Scientist: The target is the beta-lactamase hydrolase-like protein phosphatase-like domain-containing protein.

Its sequence: MDIRPLTKEFAVSPQIDAAHIREIAGAGFHSILCNRPDGEELGQPEFEAIEAAARAEGLEVRCVPITSGMITPEALAAFDQALTELPKPILAYCRSGTRCTMLWAAVEHGRREDDEIIARAGKAGYDVAPLVRQMQAR

The starting antibody Fv, numbered sequentially along each chain: VH: QVELVQSGAEVKKPGESLKISCKGSGYTFKYYYIGWVRQAPGKGLEWMGEIFARADFIEYSPSFQGQVTISADKSISTAYLQWSSLKASDTAMYYCARIDQRTRAFDYWGQGTLVTVSS VL: DIALTQPASVSGSPGQSITISCTGTSSDLGDLKYLSWYQQHPGKAPKLMIYEVTKRASGVSNRFSGSKSGNTASLTISGLQAEDEADYYCSSLASRKNISVFGGGTKLTVL

Predicted structure:
Amino acid sequence: MDIRPLTKEFAVSPQIDAAHIREIAGAGFHSILCNRPDGEELGQPEFEAIEAAARAEGLEVRCVPITSGMITPEALAAFDQALTELPKPILAYCRSGTRCTMLWAAVEHGRREDDEIIARAGKAGYDVAPLVRQMQAR
Amino acid sequence: QVELVQSGAEVKKPGESLKISCKGSGYTFKYYYIGWVRQAPGKGLEWMGEIFARADFIEYSPSFQGQVTISADKSISTAYLQWSSLKASDTAMYYCARIDQRTRAFDYWGQGTLVTVSS
Amino acid sequence: DIALTQPASVSGSPGQSITISCTGTSSDLGDLKYLSWYQQHPGKAPKLMIYEVTKRASGVSNRFSGSKSGNTASLTISGLQAEDEADYYCSSLASRKNISVFGGGTKLTVL
Repeated sequence: MDIRPLTKEFAVSPQIDAAHIREIAGAGFHSILCNRPDGEELGQPEFEAIEAAARAEGLEVRCVPITSGMITPEALAAFDQALTELPKPILAYCRSGTRCTMLWAAVEHGRREDDEIIARAGKAGYDVAPLVRQMQAR
Repeated sequence: QVELVQSGAEVKKPGESLKISCKGSGYTFKYYYIGWVRQAPGKGLEWMGEIFARADFIEYSPSFQGQVTISADKSISTAYLQWSSLKASDTAMYYCARIDQRTRAFDYWGQGTLVTVSS
Repeated sequence: DIALTQPASVSGSPGQSITISCTGTSSDLGDLKYLSWYQQHPGKAPKLMIYEVTKRASGVSNRFSGSKSGNTASLTISGLQAEDEADYYCSSLASRKNISVFGGGTKLTVL
């Protein structure tokens, strides 16, 4: 299990499975946020299995599925709402953590310095500079 | 049963290096932050920074960024605070404290390490 | 700048109630949901008294209570006793800046 904090309230991870949930709870996370649609890959754990394990450990859990490469205003709003409503700290996951990190960067743009967004993502192993540049041009 | 035990007092000269330690026991060390807090003689508490050892995630206070190094060794449940070149103004009591990720409270404190830097 | 402002000192007589304030100077401190209070006797490490604004740490007397209104948190000590004489600090995470902040401290004198 790979935990990649971006801030003290938000971390990202590659795909998790139900066996990881007890450890996630033990590490002090209150919430799990799924950004991966079911059925992307053979053998992918279904959200329902993650959700059941999360609730058994007393964690809040939500799914805001995002198709790779497509950050819509609707998806961004749903993700931002999840970050606001879910008890902190939140662990978000997708296939590699990239979509979660891109969504976080998009939500933080205009609320946090862009250089900081890029640096935090970079330390976690994700390159969000192209996304941030695209958002600056709009 | 949660306990944080710090390394002993230090008397140093300006320009010397120093690494002080904080060993945690009675809990799963890597799942909590360890914060470092400075208290200059007769002064208040100052947060210097903290580390989440599970992910090697380190945050520094802007006032201390670049002046100290925070690290941890999960295998021996120990956090470190390190200077490459001490100044007389580094004379202070240094506390480590465990920080609960959920509440953000400094819930258990080490006994403190007094660092005296004088020429 | 992000700060938690406390009075430099407060005093009270045994048996009285006193209140120590802690005021956030920046929206980066949010609604102070992470606000905590620490007691420090001379020569000793700080001790957690209150966390999450109102919750008492294990083993802390119910004479200690926490509250908030707006951007000001308060620590109230009822039935003041001689051993309550100490320095008191508030602290909070400044979520937007991802840093922790301590207040300047308040010296409580028991008369």

Colleague: Every structure and binding effect here is a computed estimate, untested by experiment.

Scientist: Is the VH Tyr33Arg variant a stronger binder than the starting design, or a weaker one?

Colleague: A far weaker one, by prediction, so it is dropped. This CDR-H1 tyrosine only grazes target Lys8, yet arginine leaves no reliable model of the complex. A positive charge so near that lysine may be unwelcome.

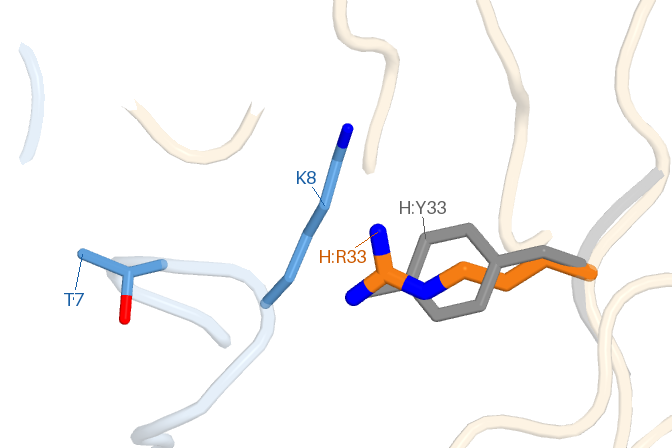
VH Tyr33Arg is overlaid on the earlier pose near target Thr7 and Lys8, with the old side chain gray, the new one orange and target residues blue. In every panel, a dashed line is a polar contact in that particular model; a bond that most other predictions lack is treated as absent in the text.

Scientist: With VL Asn98Trp, is binding tightened or loosened?

Colleague: Greatly loosened, the prediction says, so the parent sequence stands. In CDR-L3, the asparagine rests against target Thr7, Lys8 and Arg120 and makes backbone hydrogen bonds with that lysine. Tryptophan gives no dependable binding arrangement, perhaps because its bulk cannot fit this polar spot.

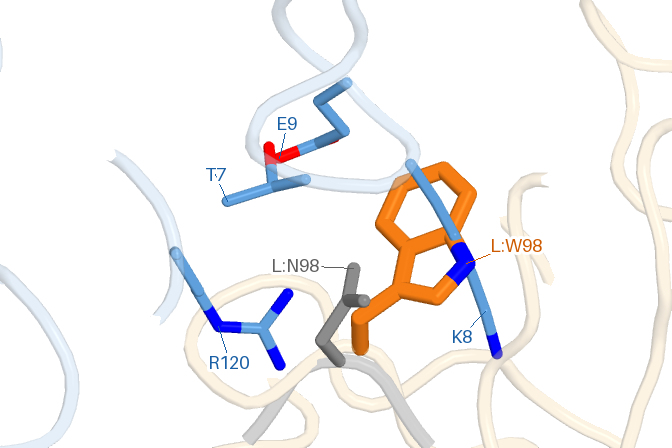
VL Asn98Trp is overlaid on the earlier pose near target Thr7, Lys8, Glu9 and Arg120.

Scientist: Does VH Arg54Leu enhance binding?

Colleague: Yes, it enhances predicted binding and enters the parent sequence. The CDR-H2 arginine hydrogen-bonds to the backbone of target Met1 and lies against Ile3. Leucine merely brushes those two and Ala27, while VH Gln101 gains contact with target Gly28. These contacts hardly explain the gain, though an uncharged side chain may suit the nonpolar neighbors.

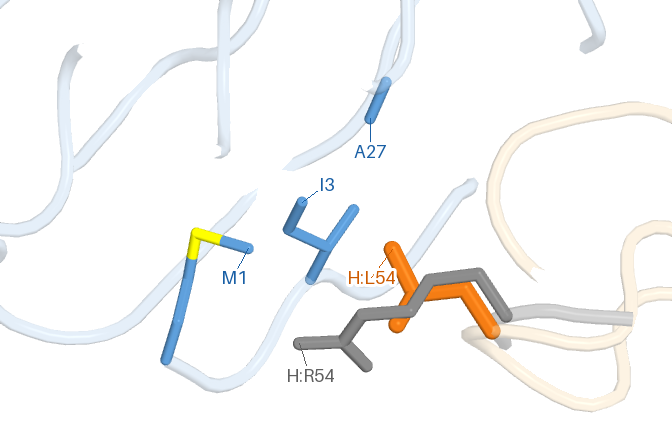
VH Arg54Leu is shown with target Met1, Ile3 and Ala27.

Scientist: Would you say VH Arg102Phe makes a better or a worse binder?

Colleague: A much worse one, as modeled, and it is discarded. This CDR-H3 arginine lies against target Gly28 and His30, whereas with phenylalanine the antibody cannot be placed with confidence. A rigid ring may be a poor replacement for a flexible, charged chain here.

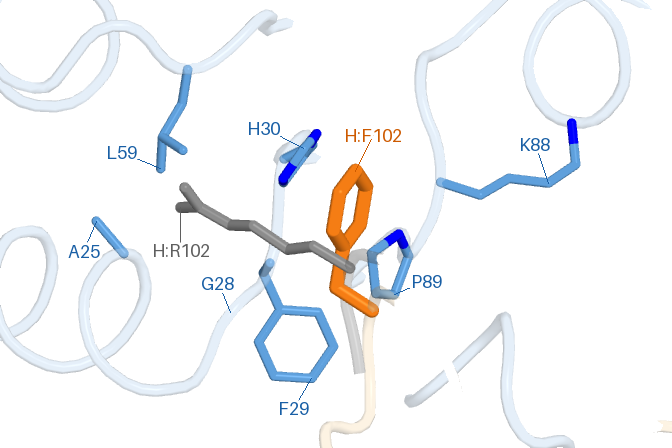
VH Arg102Phe is shown with target residues including Gly28, Phe29 and His30.

Scientist: Which describes the VL Asn98Asp variant, stronger than the parent sequence or weaker?

Colleague: Stronger, by prediction, and it is carried forward. Aspartate, nearly the same shape, keeps the asparagine's packing and backbone hydrogen bonds and adds salt bridges to target Arg112 and Arg120. These probably outweigh repulsion from nearby target Glu116.

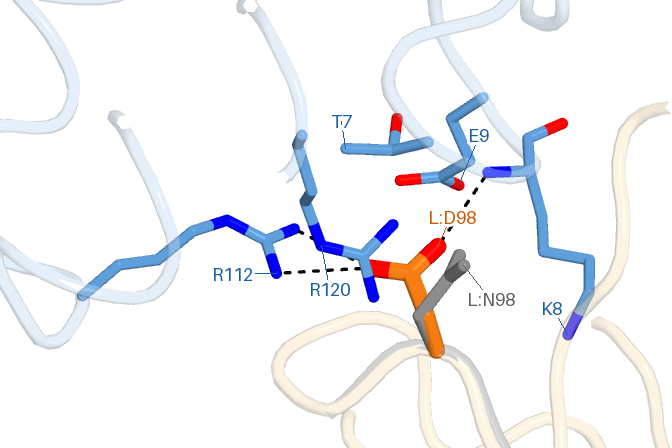
VL Asn98Asp is shown with target Thr7, Lys8, Arg112 and Arg120.

Scientist: Do VH Phe57Gln and VL Arg96Gln together tighten or loosen binding?

Colleague: They loosen modeled binding sharply, and neither is kept. The CDR-H2 phenylalanine spans target Pro5, Leu6 and Thr7, but glutamine reaches only the proline. VL Gln96 makes a backbone hydrogen bond to target Arg112, which the arginine only skimmed. Around target Lys8, VH Glu59 gains a salt bridge and VL Asp98 loses a backbone hydrogen bond. Losing the ring's broad surface is a plausible cause, but the trial isolates neither substitution.

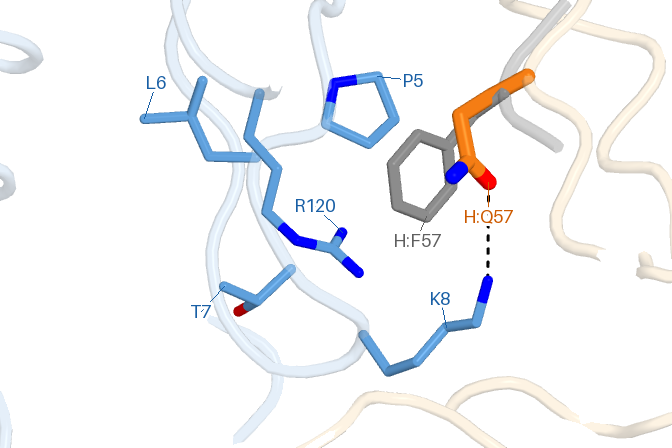
VH Phe57Gln is shown with target Pro5, Leu6 and Thr7.

Scientist: Does VH Gln101Arg improve binding?

Colleague: No, it reduces predicted binding, so glutamine stays. From CDR-H3, glutamine hydrogen-bonds to the backbone of target Ala27 and sits against Gly28 and Pro89. Arginine keeps that packing and adds target Phe29, but loses the bond. The shorter, neutral amide seems to fit this site better.

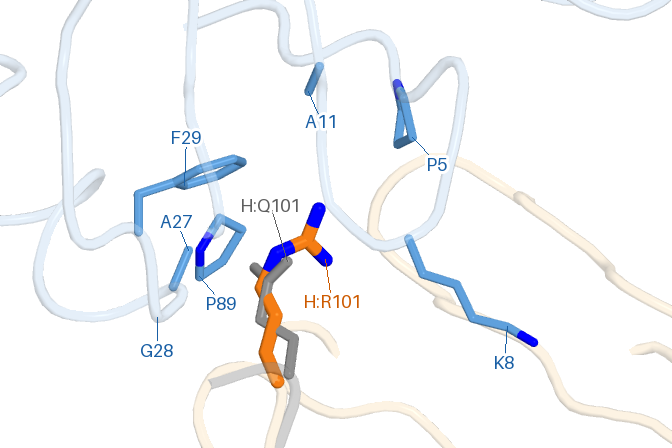
VH Gln101Arg is shown with target Ala27, Gly28, Phe29 and Pro89.

Scientist: Does VH Arg104His with VL Lys97Arg make a better or a worse binder?

Colleague: A better one, as computed, and both join the parent sequence. VH Arg104 in CDR-H3 holds a positive charge against target Lys8. Histidine, mostly neutral, keeps the contact without that repulsion. VL Lys97 lightly touches target Arg120, and its replacement also grazes Arg111. Charge relief is an appealing explanation, but neither substitution can be credited alone.

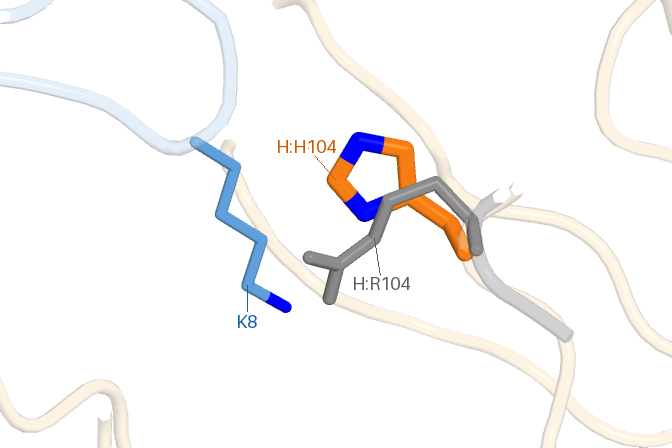
VH Arg104His is shown with target Lys8.

Scientist: Is a variant with VH Lys30Asn and VL Asp98Tyr stronger or weaker?

Colleague: Far weaker in the prediction, so both are dropped. VH Lys30 in CDR-H1 just reaches target Glu23, and asparagine makes no lasting contact. VL Tyr98 hydrogen-bonds to target Arg112 but forfeits the salt bridges and the bond to the backbone of target Lys8. VL Ser95 also leaves target Glu9. The lost charge pairing may matter, though this trial cannot separate the substitutions.

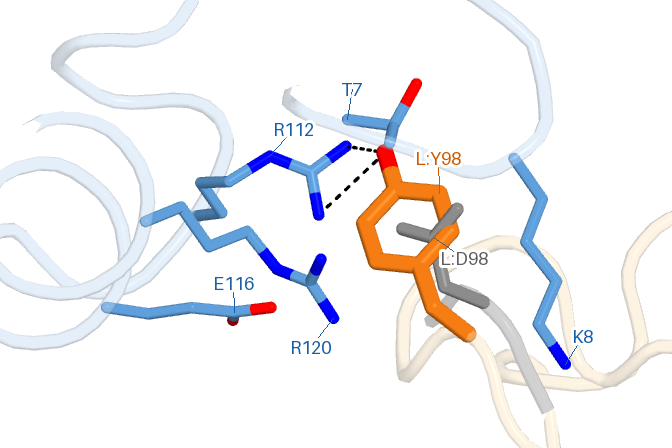
VL Asp98Tyr is shown with target Lys8, Arg112, Glu116 and Arg120.

Scientist: With VH Leu54Ile, is binding tightened or loosened?

Colleague: Seemingly neither, going by the prediction, so leucine remains. It now skims target Met1 and Ile3, while isoleucine skims Ile3 and Glu23. With such light contact, the branching of the side chain probably matters little.

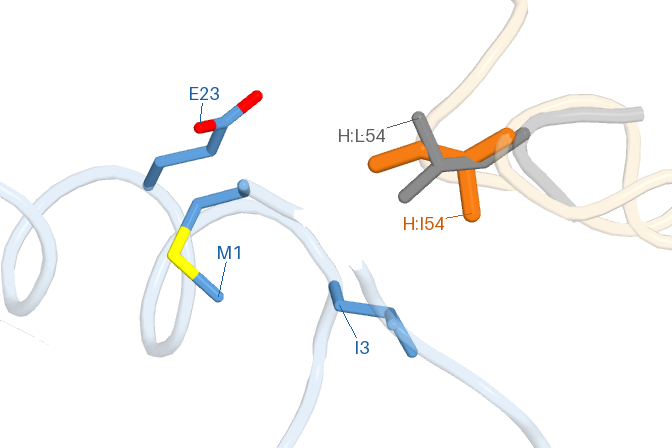
VH Leu54Ile is shown with target Met1, Ile3 and Glu23.

Scientist: Does combining VH Gln101Arg and VL Asp98Asn enhance binding?

Colleague: No, computed binding falls, and the parent sequence is unchanged. This time VH Arg101 keeps the bond to target Ala27, but trades Gly28 and Pro89 for Phe29. VL Asn98 retains the backbone bonds without the salt bridges. VH His104 also loses its packing against target Lys8, and VL Lys33 its salt bridge to target Glu9. The earlier single substitutions suggest that both changes contribute.

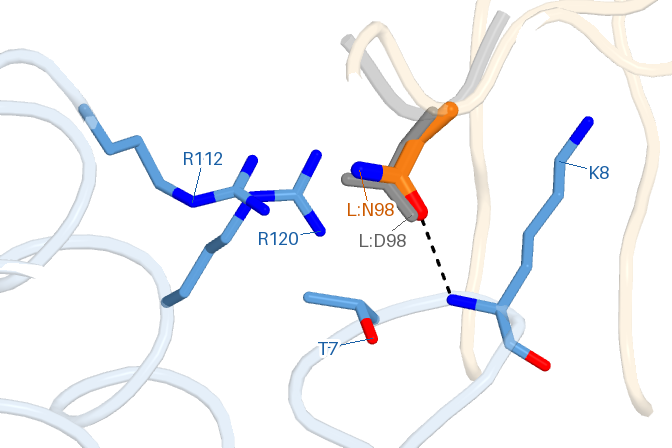
VL Asp98Asn is shown with target Thr7, Lys8, Arg112 and Arg120.

Scientist: How do you assess VH Ala55Gly with VL Asp98Thr, better or worse?

Colleague: Worse, as predicted binding goes, and neither is adopted. The CDR-H2 alanine rests on target Pro5, while glycine, lacking the methyl group, only brushes Ile3. VL Thr98 still meets target Thr7 and Arg120 but loses aspartate's hydrogen bonds and salt bridges. Elsewhere, CDR-H2 picks up target Lys123 and VH Tyr31 loses its hydrogen bond to target Glu23. Either substitution could be responsible.

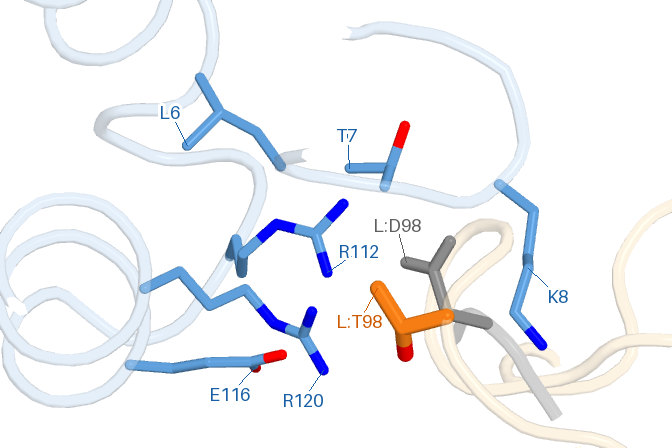
VL Asp98Thr is shown with target Thr7, Lys8, Arg112 and Arg120.

Scientist: Is VL Asp98Tyr alone stronger or weaker than the parent sequence?

Colleague: Much weaker, as modeled, so aspartate stays. Tyrosine lies against target Thr7, Lys8, Glu9 and Arg112, but again the salt bridges vanish. VL Lys33 and VL Tyr34 also lose interactions with target Glu9. This substitution is therefore enough for a large drop without VH Lys30Asn, and its packing apparently cannot replace a compact negative charge.

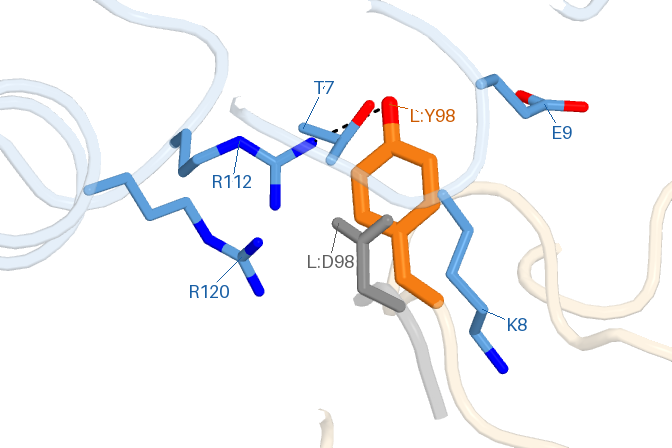
VL Asp98Tyr is shown with target Thr7, Lys8, Glu9, Arg112 and Arg120.

Scientist: With VH Phe57Met and VL Asp98Ser, does binding tighten or loosen?

Colleague: It is expected to loosen greatly, and both are set aside. Methionine, although hydrophobic, holds only target Pro5, giving up Leu6 and Thr7. Serine hydrogen-bonds to target Arg120 and keeps a backbone bond to Lys8, but cannot form salt bridges. How the loss divides between them is unknown.

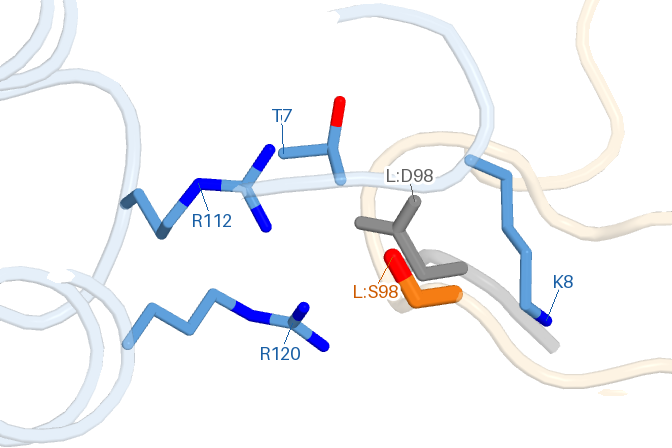
VL Asp98Ser is shown with target Thr7, Lys8, Arg112 and Arg120.

Scientist: Does VH Phe52Tyr enhance binding?

Colleague: No, predicted binding is about the same, so phenylalanine is retained. This CDR-H2 ring makes only glancing contact with target Pro5 and Ala27. Tyrosine settles against the proline and hydrogen-bonds to the alanine's backbone. That bond may only repay the cost of taking the hydroxyl out of water.

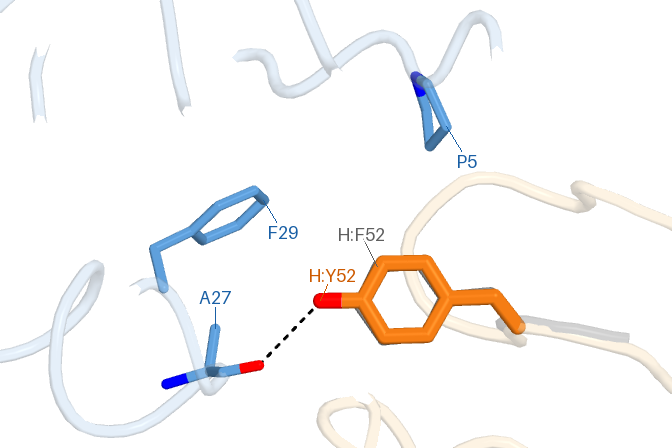
VH Phe52Tyr is shown with target Pro5, Ala27 and Phe29.

Scientist: Which design is best overall?

Colleague: The one carrying VH Arg54Leu, VH Arg104His, VL Lys97Arg and VL Asn98Asp. It is predicted to bind far better than the start, with a confidently modeled interface.

Its sequence: VH: QVELVQSGAEVKKPGESLKISCKGSGYTFKYYYIGWVRQAPGKGLEWMGEIFALADFIEYSPSFQGQVTISADKSISTAYLQWSSLKASDTAMYYCARIDQRTHAFDYWGQGTLVTVSS VL: DIALTQPASVSGSPGQSITISCTGTSSDLGDLKYLSWYQQHPGKAPKLMIYEVTKRASGVSNRFSGSKSGNTASLTISGLQAEDEADYYCSSLASRRDISVFGGGTKLTVL

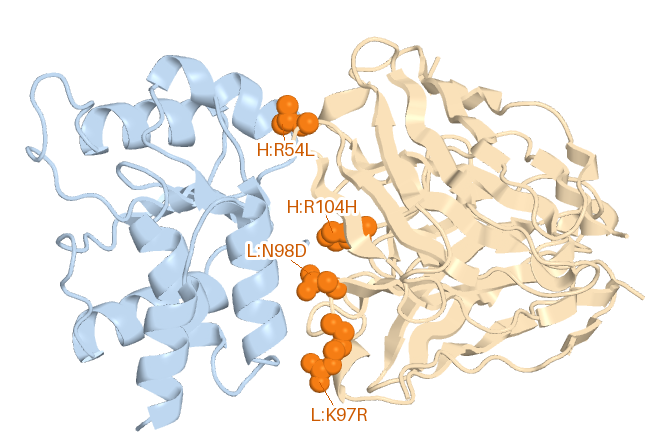
The whole final complex shows the target in pale blue and the binder in pale orange, with side chains that differ from the start as orange spheres.

Scientist: What does this target want from a binder?

Colleague: The predictions most clearly favor a small acidic residue at VL 98, pairing with target Arg112 and Arg120 while keeping backbone bonds with Lys8. That lysine seems to prefer acidic or neutral neighbors, such as VH Glu50, VH Glu59 and VH His104. VL Lys33 and VL Tyr34 hold target Glu9, and VH Tyr31 bonds to target Glu23, though no trial varies these three.

The predictions also favor glutamine at VH 101 and arginine at VH 102 around target Gly28, and leucine or isoleucine at VH 54. VH Phe57 and VH Ala55 look worth keeping against the target's Pro5 strand, although that evidence comes from paired substitutions. They argue against arginine at VH 33 or VH 101, phenylalanine at VH 102, and neutral residues, especially bulky aromatic ones, at VL 98.